# Antibody Fv binder to phosphoenolpyruvate--glycerone phosphotransferase

The target was phosphoenolpyruvate--glycerone phosphotransferase from the Terrabacteria group.

Target sequence: MVGLVIVSHSEKIAEGVRDLAKQIAGEAVRIEAAGGVADHKIGTDALRIEHAIRLADTGDGAVVLLDLGSAVLSTETALEFLDDARRGRVLIADAPLVEGTMTAAICASTGASLKEVVSAAKEACNANKL

Starting binder, an antibody Fv with heavy chain (H:) and light chain (L:), each numbered sequentially: VH: QVQLVQSGAEVKKPGASVKVSCKASGYTFKLYRMVWVRQAPGQGLEWMGDLLTVSGRTFYSENFKGRVTMTRDTSTSTVYMELSSLRSEDTAVYYCARLNISYNTTDHWGQGTLVTVSS VL: DIQMTQSPSSLSASVGDRVTITCQASQDIIFDLSWYQQKPGKAPKLLIYYANQLEDGVPSRFSGSGSGQDYTLTISSLQPEDFATYYCLQRSVRSMTFGQGTKLEIK

Folding the sequences together gives this model.
Amino acid sequence: MVGLVIVSHSEKIAEGVRDLAKQIAGEAVRIEAAGGVADHKIGTDALRIEHAIRLADTGDGAVVLLDLGSAVLSTETALEFLDDARRGRVLIADAPLVEGTMTAAICASTGASLKEVVSAAKEACNANKL
Amino acid sequence: QVQLVQSGAEVKKPGASVKVSCKASGYTFKLYRMVWVRQAPGQGLEWMGDLLTVSGRTFYSENFKGRVTMTRDTSTSTVYMELSSLRSEDTAVYYCARLNISYNTTDHWGQGTLVTVSS
Amino acid sequence: DIQMTQSPSSLSASVGDRVTITCQASQDIIFDLSWYQQKPGKAPKLLIYYANQLEDGVPSRFSGSGSGQDYTLTISSLQPEDFATYYCLQRSVRSMTFGQGTKLEIK
Repeated sequence: MVGLVIVSHSEKIAEGVRDLAKQIAGEAVRIEAAGGVADHKIGTDALRIEHAIRLADTGDGAVVLLDLGSAVLSTETALEFLDDARRGRVLIADAPLVEGTMTAAICASTGASLKEVVSAAKEACNANKL
Repeated sequence: QVQLVQSGAEVKKPGASVKVSCKASGYTFKLYRMVWVRQAPGQGLEWMGDLLTVSGRTFYSENFKGRVTMTRDTSTSTVYMELSSLRSEDTAVYYCARLNISYNTTDHWGQGTLVTVSS
Repeated sequence: DIQMTQSPSSLSASVGDRVTITCQASQDIIFDLSWYQQKPGKAPKLLIYYANQLEDGVPSRFSGSGSGQDYTLTISSLQPEDFATYYCLQRSVRSMTFGQGTKLEIK
């Protein structure tokens, strides 16, 4: 089952999005939060992201969801610490953080492939609130 | 204690190549990306590309793609930038800078290397 | 690439003046903006990151504001050592883009 990693510049945002997604998609989907830096400061921590990836990927890969575009830089750095096999099955979704995570989590819960989960996350950008 | 020490000034003819070095010390080299930025005389700053120090992977600016090569030697904590097919417009000060990924900042810069391209 | 348009290109001011420099992005970059000071013959020095966070060791007379596409650097009371060129920088994506710079000169 494809896992999810929730990256945010805020520790609390990453944890909240994870908690919401677990409630919606069920506990079978591995969803890990990697937000903030030491001392609860804003920022992104590549080592936290690496750890979250290792927990989320049980063999079927993981999808990373981000709050700000600059979190891509930290995520790319985190991927550098992984072996080639794991790195090849971790994808970054260019998606809204909250909506993308919810759609990705639901999609992953159905047993969908890594690419299908990424596509579901990206399509969340088309959802209107009004 | 973070230091980035660059190689000395160079004078080149059009069509040649230049390779600038940047030796890092005072921090864990693998935890940071290295950025190359140049500044032509009297001009602003121009990003050339990034190097991911663990793998040696690079992301180049489209303006330099095909002419720039960035490499590193992890055993000496040194990065290199090589620019080929030099033109007079490539006359500039070339900087290496450390990207602090946690805050998305170029927080430490090398002293700069003047490369002069003249016939 | 994201274009960064900095205003003004140059500015003359006196010691003690309040100075503002603006930077406009061609698309929304939210918070991923930093400000740098560069003196002649020196490397750039980081002042502000995440639009409004002061780097350690930078005097409190420097401040940043803005979000989205529009950003401002303010020097509340100009000092003799503040005469320099100032650059904004975006890195909300893989590519890095500087503003063209603002040269701050003594009046």

Every structure and outcome on this page was computed by a structure prediction model, and none has been tested in the lab.

## H:L52P, L:F31Y and L:S92I

H:L52 in CDR-H2 packed against the target's E80, and L:F31 in CDR-L1 lay on its L68. L:S92 in CDR-L3 shared a backbone-to-backbone hydrogen bond with its S70.

The H:L52P, L:F31Y, L:S92I form of the binder was predicted to grip the target less tightly than the starting design, which stayed the working design. H:P52 kept its packing on E80, but L:Y31 held no lasting contact and L:I92 only grazed G69. The salt bridge from H:R33 to E76 also disappeared. Losing that charge pair and the bond to S70 probably hurt, though the three replacements can't be separated.

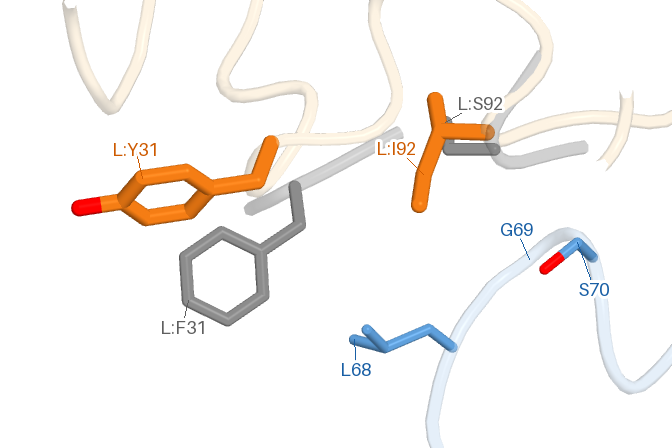
L:S92I and L:F31Y beside the target's L68, G69 and S70, with the old side chains in gray, the new ones in orange and the target's residues in blue. Dashes in these pictures mark polar contacts in a single prediction; the discussion ignores those that don't recur across predictions.

## H:K30L, H:L31P and H:R57F

Two of these positions are in CDR-H1: H:K30 made only slight contact with the target's F81, while H:L31 packed on it. H:R57 in CDR-H2 formed a salt bridge with E80, although it also sat close to the like-charged R87.

Modeling suggested that, upon H:K30L, H:L31P and H:R57F, the binder roughly retained its affinity for the target, so the working design did not change. H:P31 packed on T77 and F81, while H:L30 and H:F57 found no steady partner. H:N104 gained a hydrogen bond to S74, but H:S102 lost its backbone-to-backbone bond with T44. These gains and losses may have roughly cancelled.

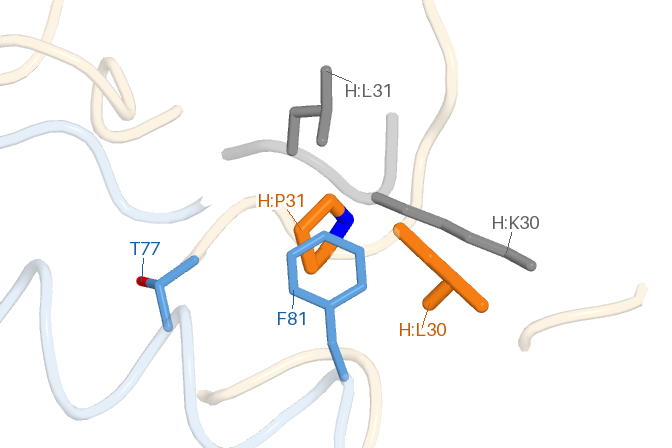
H:L31P and H:K30L near the target's T77 and F81.

## H:R57D, H:N104R and L:I30A

H:R57 still paired with the target's E80 in the working design. H:N104 in CDR-H3 packed on S70, and L:I30 in CDR-L1 packed on L68.

Honestly, the H:R57D, H:N104R, L:I30A mutant looked like a big step backward in the predictions, and none of it was kept. The model couldn't place it reliably, so there were no new contacts to read. H:R57D put a negative charge where a positive one had faced E80, which may have contributed, but the other two replacements could also be to blame.

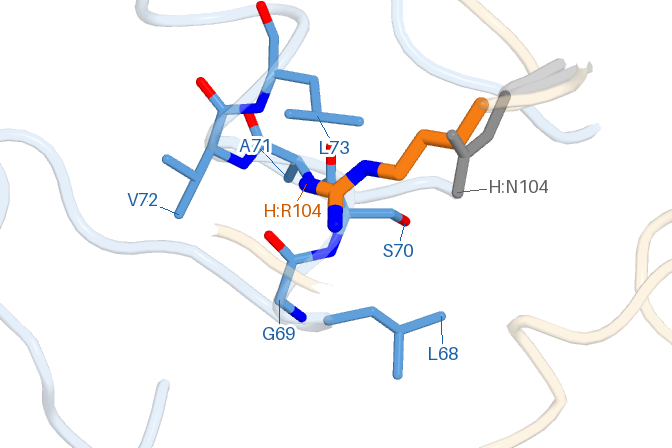
H:N104R laid onto the earlier design's pose, near the target's S70, V72 and L73.

## H:N104D

This variant changed only H:N104, which packed on the target's S70.

The H:N104D form of the binder was predicted to grip the target more tightly, and it became the working design. H:D104 formed a hydrogen bond to S70, a sensible match between a carboxylate and a polar serine. Around it, H:L31 added packing on L47 and L:V93 on V72, while L:D32 gave up its own hydrogen bond to S70. As the only replacement, H:N104D earned the credit for the predicted gain.

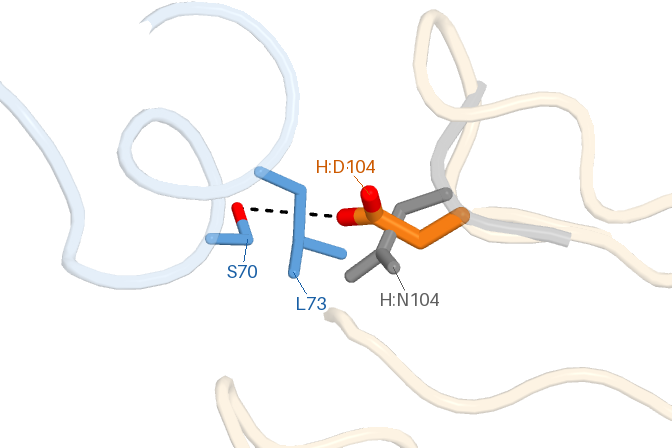
H:N104D beside the target's S70 and L73.

## H:L52N, H:S55R and L:F31V

H:L52 packed on the target's E80, and H:S55, also in CDR-H2, hydrogen-bonded to E80 through both its backbone and its side chain. L:F31 now covered H9 as well as L68.

Modeling suggested that, upon H:L52N, H:S55R and L:F31V, the binder lost much of its affinity for the target, and the working design stood. No trustworthy pose came out, so the cause is open. H:S55R swapped a small side chain for a long, charged one, and L:F31V gave up an aromatic ring; either could plausibly have done harm.

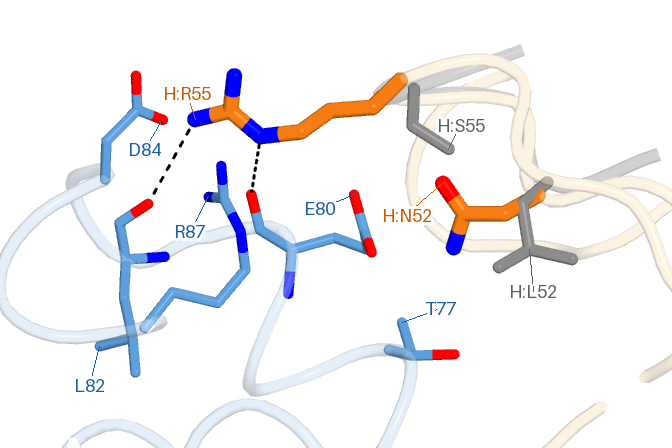
H:S55R and H:L52N near the target's T77, E80 and R87.

## L:I30L

L:I30 packed on the target's L68, and here it was replaced alone.

Honestly, the L:I30L mutant looked like a large step backward by prediction, and isoleucine stayed. L:L30 still packed on L68, and L:Y50 even gained a hydrogen bond to H9, while L:F31 lost its packing there. These contacts don't account for so big a drop. Leucine and isoleucine are equally greasy, so the shape of the side chain may matter here.

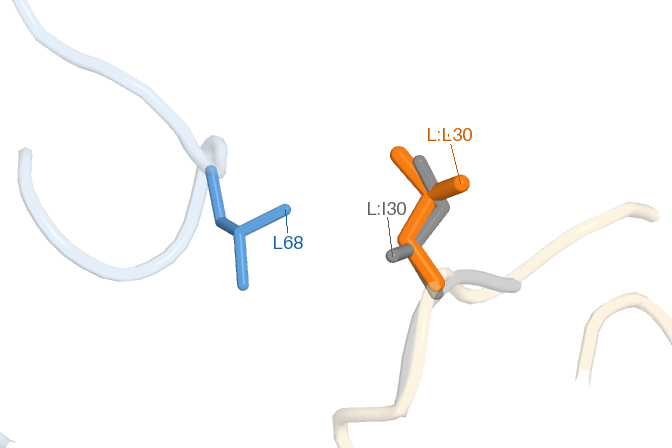
L:I30L beside the target's L68.

## H:R33Y and H:I101T

H:R33 in CDR-H1 formed a salt bridge with the target's E76. H:I101 in CDR-H3 packed on L73, S74 and T77, and its backbone hydrogen-bonded to S74.

The H:R33Y, H:I101T form of the binder was predicted to grip the target less tightly, so neither replacement was carried forward. H:Y33 packed on L73 and hydrogen-bonded to E76. H:T101 bonded to T44 and S74 but no longer packed on T77. H:R57 picked up a salt bridge with E76, while H:L52 came away from E80. Threonine offers less greasy surface than isoleucine, which may have cost something, but the pair was not separated.

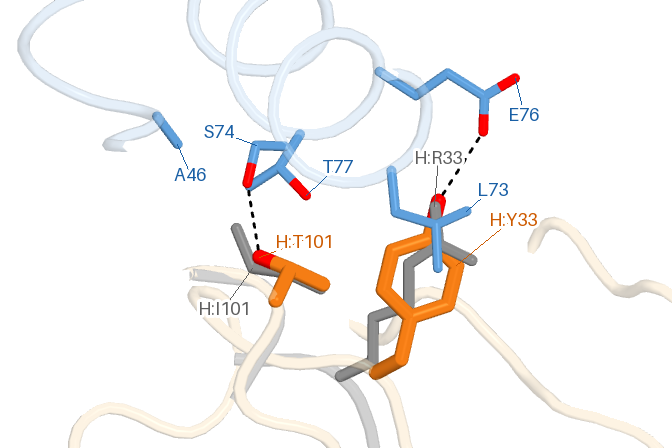
H:I101T and H:R33Y near the target's L73, S74, E76 and T77.

## H:K30L, H:L52K and H:S102T

H:K30 skimmed the target's T77 and F81, and H:L52 packed on E80. H:S102 in CDR-H3 met T44 twice, in a backbone-to-backbone hydrogen bond and in one from its side chain to T44's backbone.

Modeling suggested that, upon H:K30L, H:L52K and H:S102T, the binder lost a great deal of affinity for the target, and the working design was unchanged. Again the model gave no dependable placement. A lysine near E80 looks reasonable on charge, so that idea doesn't explain the result. Threonine keeps serine's hydroxyl but is bulkier, which may have been a poor fit at T44.

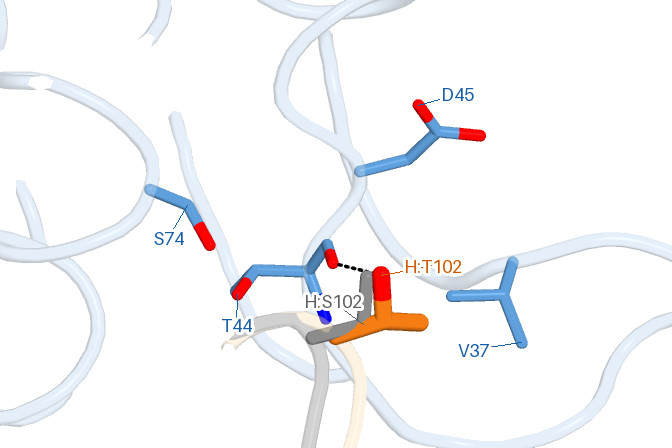
H:S102T beside the target's V37, T44 and S74.

## H:R33Y and H:L52Q

H:R33 held its salt bridge with the target's E76, and H:L52 packed on E80.

Honestly, the H:R33Y, H:L52Q mutant looked like an improvement in the predictions, and both replacements entered the working design. H:Y33 packed on L73, and the side chain of H:Q52 hydrogen-bonded to the backbone of E76. The salt bridge was gone, as were the hydrogen bonds from H:S55 to E80 and from H:D104 to S70. An aromatic ring suits a leucine, and a polar amide suits exposed backbone, which probably made up for those losses.

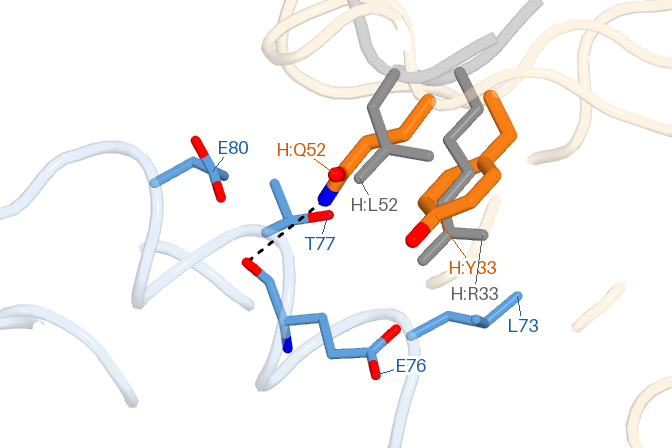
H:R33Y and H:L52Q near the target's L73, E76 and E80.

## H:Y103F and L:Q53E

H:Y103 in CDR-H3 packed on the target's V37. L:Q53 in CDR-L2 had no steady contact.

The H:Y103F, L:Q53E form of the binder was predicted to grip the target more tightly, and both replacements were kept. H:F103 still packed on V37, and L:E53 still touched nothing consistently. H:I101 lost its backbone bond to S74, and L:Y50 its packing on G43. Dropping a hydroxyl beside a greasy valine may have helped, but the contacts show no clear gain and don't divide the credit.

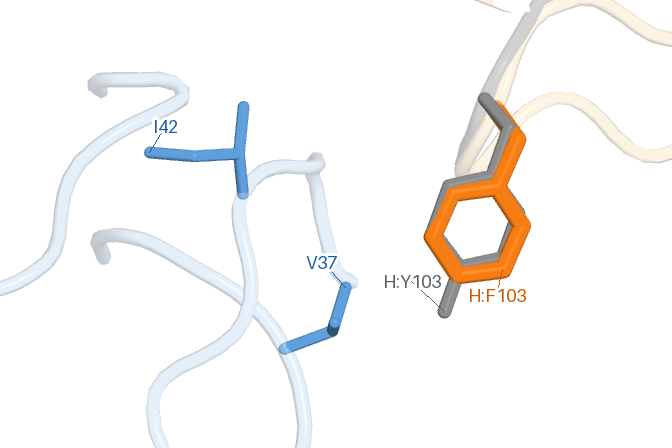
H:Y103F beside the target's V37 and I42.

## H:V54A, L:Y50W and L:R91K

H:V54 in CDR-H2 packed on the target's E80, and L:Y50 in CDR-L2 packed on I42. L:R91 in CDR-L3 lightly touched S70 and L73.

Modeling suggested that, upon H:V54A, L:Y50W and L:R91K, the binder gained affinity for the target, and all three joined the working design. L:W50 covered H9 as well as I42, H:A54 stayed on E80, and L:K91 kept only a light touch on L73. H:Y33 and H:Q52 both hydrogen-bonded to E76, and H:R57 formed a salt bridge with it. Tryptophan's larger aromatic surface is a likely contributor, though not an isolated one.

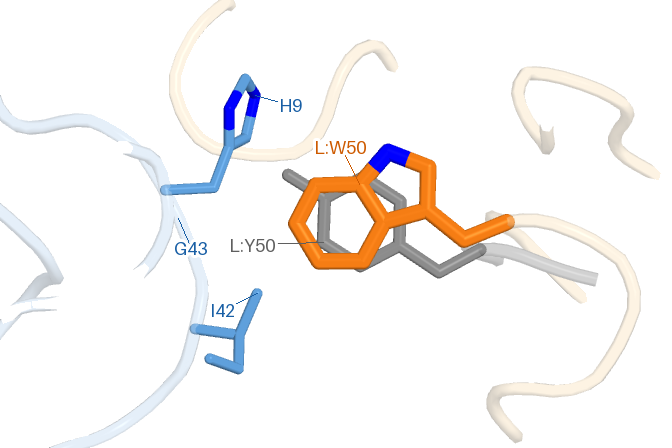
L:Y50W near the target's H9, I42 and G43.

## H:I101Q

H:I101 packed on the target's L73, S74 and T77.

Honestly, the H:I101Q mutant looked like a wash in the predictions, and isoleucine stayed in the working design. H:Q101 still packed on L73, while its side chain hydrogen-bonded to T77 and its backbone to T44. The new polar contacts probably offset the lost greasy packing.

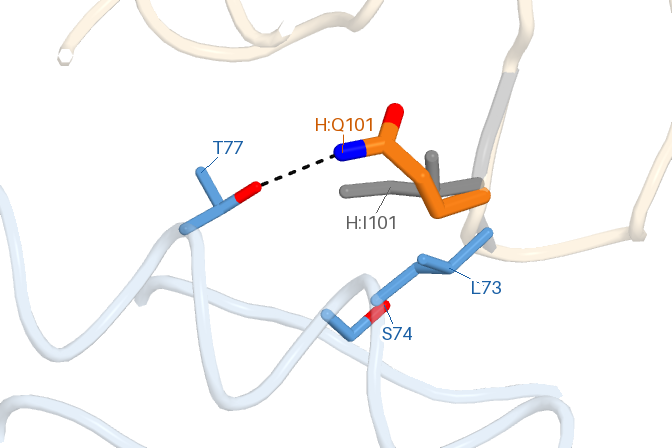
H:I101Q near the target's L73, S74 and T77.

## H:L31Y and L:F31A

H:L31 packed on the target's L47 and F81, and L:F31 on L68.

The H:L31Y, L:F31A form of the binder was predicted to grip the target less tightly, so the working design kept both original residues. H:Y31 still covered L47 and F81, but L:A31 made no steady contact, and L:W50 lost its packing on I42. Alanine is too small to replace a phenyl ring's surface, which may explain much of the drop.

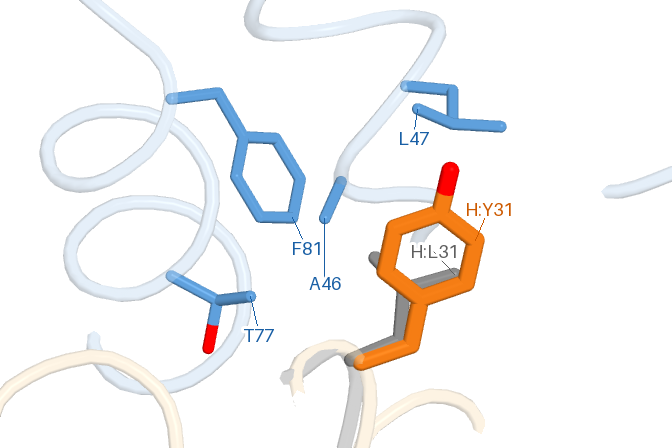
H:L31Y near the target's L47, T77 and F81.

## H:L31G, H:A54M and H:R57T

H:L31 covered the target's L47 and F81, H:A54 packed on E80, and H:R57 formed a salt bridge with E76.

Modeling suggested that, upon H:L31G, H:A54M and H:R57T, the binder lost affinity for the target, and nothing was carried forward. H:M54 reached F81 as well as E80, but H:G31 scarcely met the surface and H:T57 met nothing steadily. The hydrogen bonds from H:Q52 to E76 and from H:D104 to S70 also went. Losing a greasy side chain and a charge pair together probably outweighed methionine's extra packing.

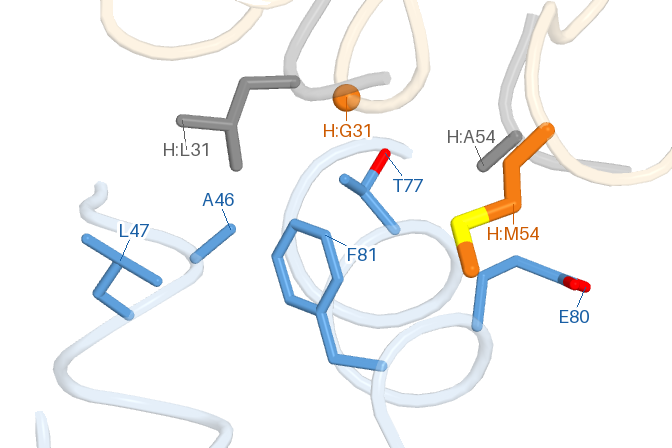
H:L31G and H:A54M near the target's L47, E80 and F81.

## H:S55Y, H:I101W and L:F31Q

H:S55 packed on the target's E80, H:I101 on L73, S74 and T77, and L:F31 on L68.

Honestly, the H:S55Y, H:I101W, L:F31Q mutant looked like a major step backward by prediction, and the working design held. Its pose was too uncertain to interpret. Two much larger side chains may have crowded the interface, while glutamine replaced a greasy ring facing L68.

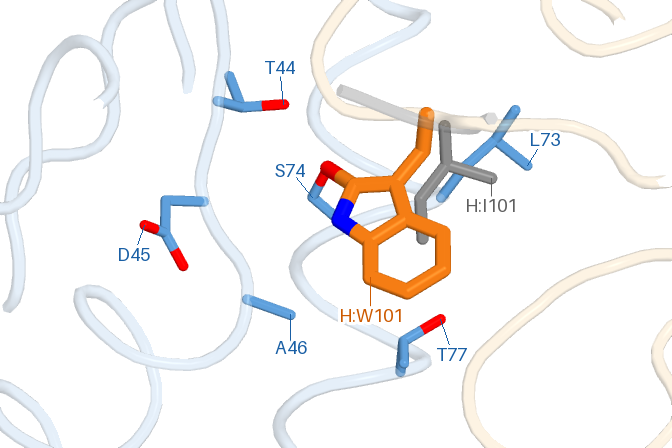
H:I101W near the target's T44, L73, S74 and T77.

## Best design

The best design was the one reached with H:V54A, L:Y50W and L:R91K, which also carried H:N104D, H:R33Y, H:L52Q, H:Y103F and L:Q53E. It was predicted to bind far better than the starting design, with a confidently modeled interface.

Best binder sequence: VH: QVQLVQSGAEVKKPGASVKVSCKASGYTFKLYYMVWVRQAPGQGLEWMGDLQTASGRTFYSENFKGRVTMTRDTSTSTVYMELSSLRSEDTAVYYCARLNISFDTTDHWGQGTLVTVSS VL: DIQMTQSPSSLSASVGDRVTITCQASQDIIFDLSWYQQKPGKAPKLLIYWANELEDGVPSRFSGSGSGQDYTLTISSLQPEDFATYYCLQKSVRSMTFGQGTKLEIK

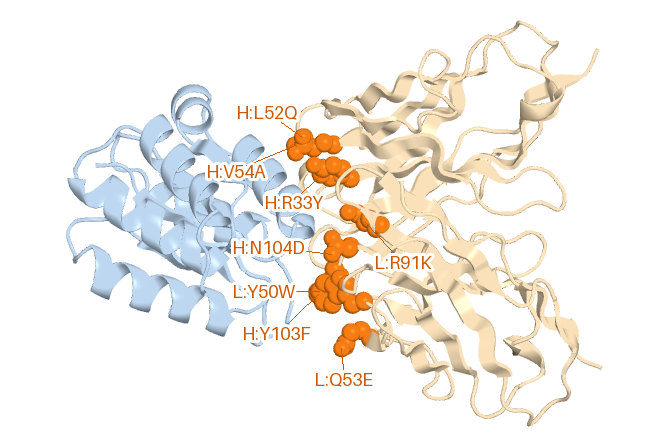
The whole complex, with the target in pale blue, the binder in pale orange and the side chains that differ from the start as orange spheres.

## What this target wants from a binder

The predictions favored greasy side chains over the target's greasy patches: H:L31 on L47 and F81, H:F103 on V37, L:F31 on L68 and L:W50 on H9 and I42. No replacement tried at L:F31 came out ahead, though each was tested alongside others. L:I30 deserved particular care, since even leucine alone was predicted to be much worse.

Near E76 and E80, they favored H:R57 for its positive charge, with H:Y33 and H:Q52 adding hydrogen bonds to E76. Aspartate at H:57 is best avoided, although the evidence came from a combination. H:R33Y appeared in both a weaker and a stronger variant, so its value depended on its companions or was masked by them.

At S70, aspartate at H:104 had the clearest support, having been tested alone. H:I101 tolerated glutamine, but threonine and tryptophan appeared only in weaker combinations. Small serines at H:55 and H:102 looked safest, because every variant that enlarged them was predicted to be far worse, again never in isolation.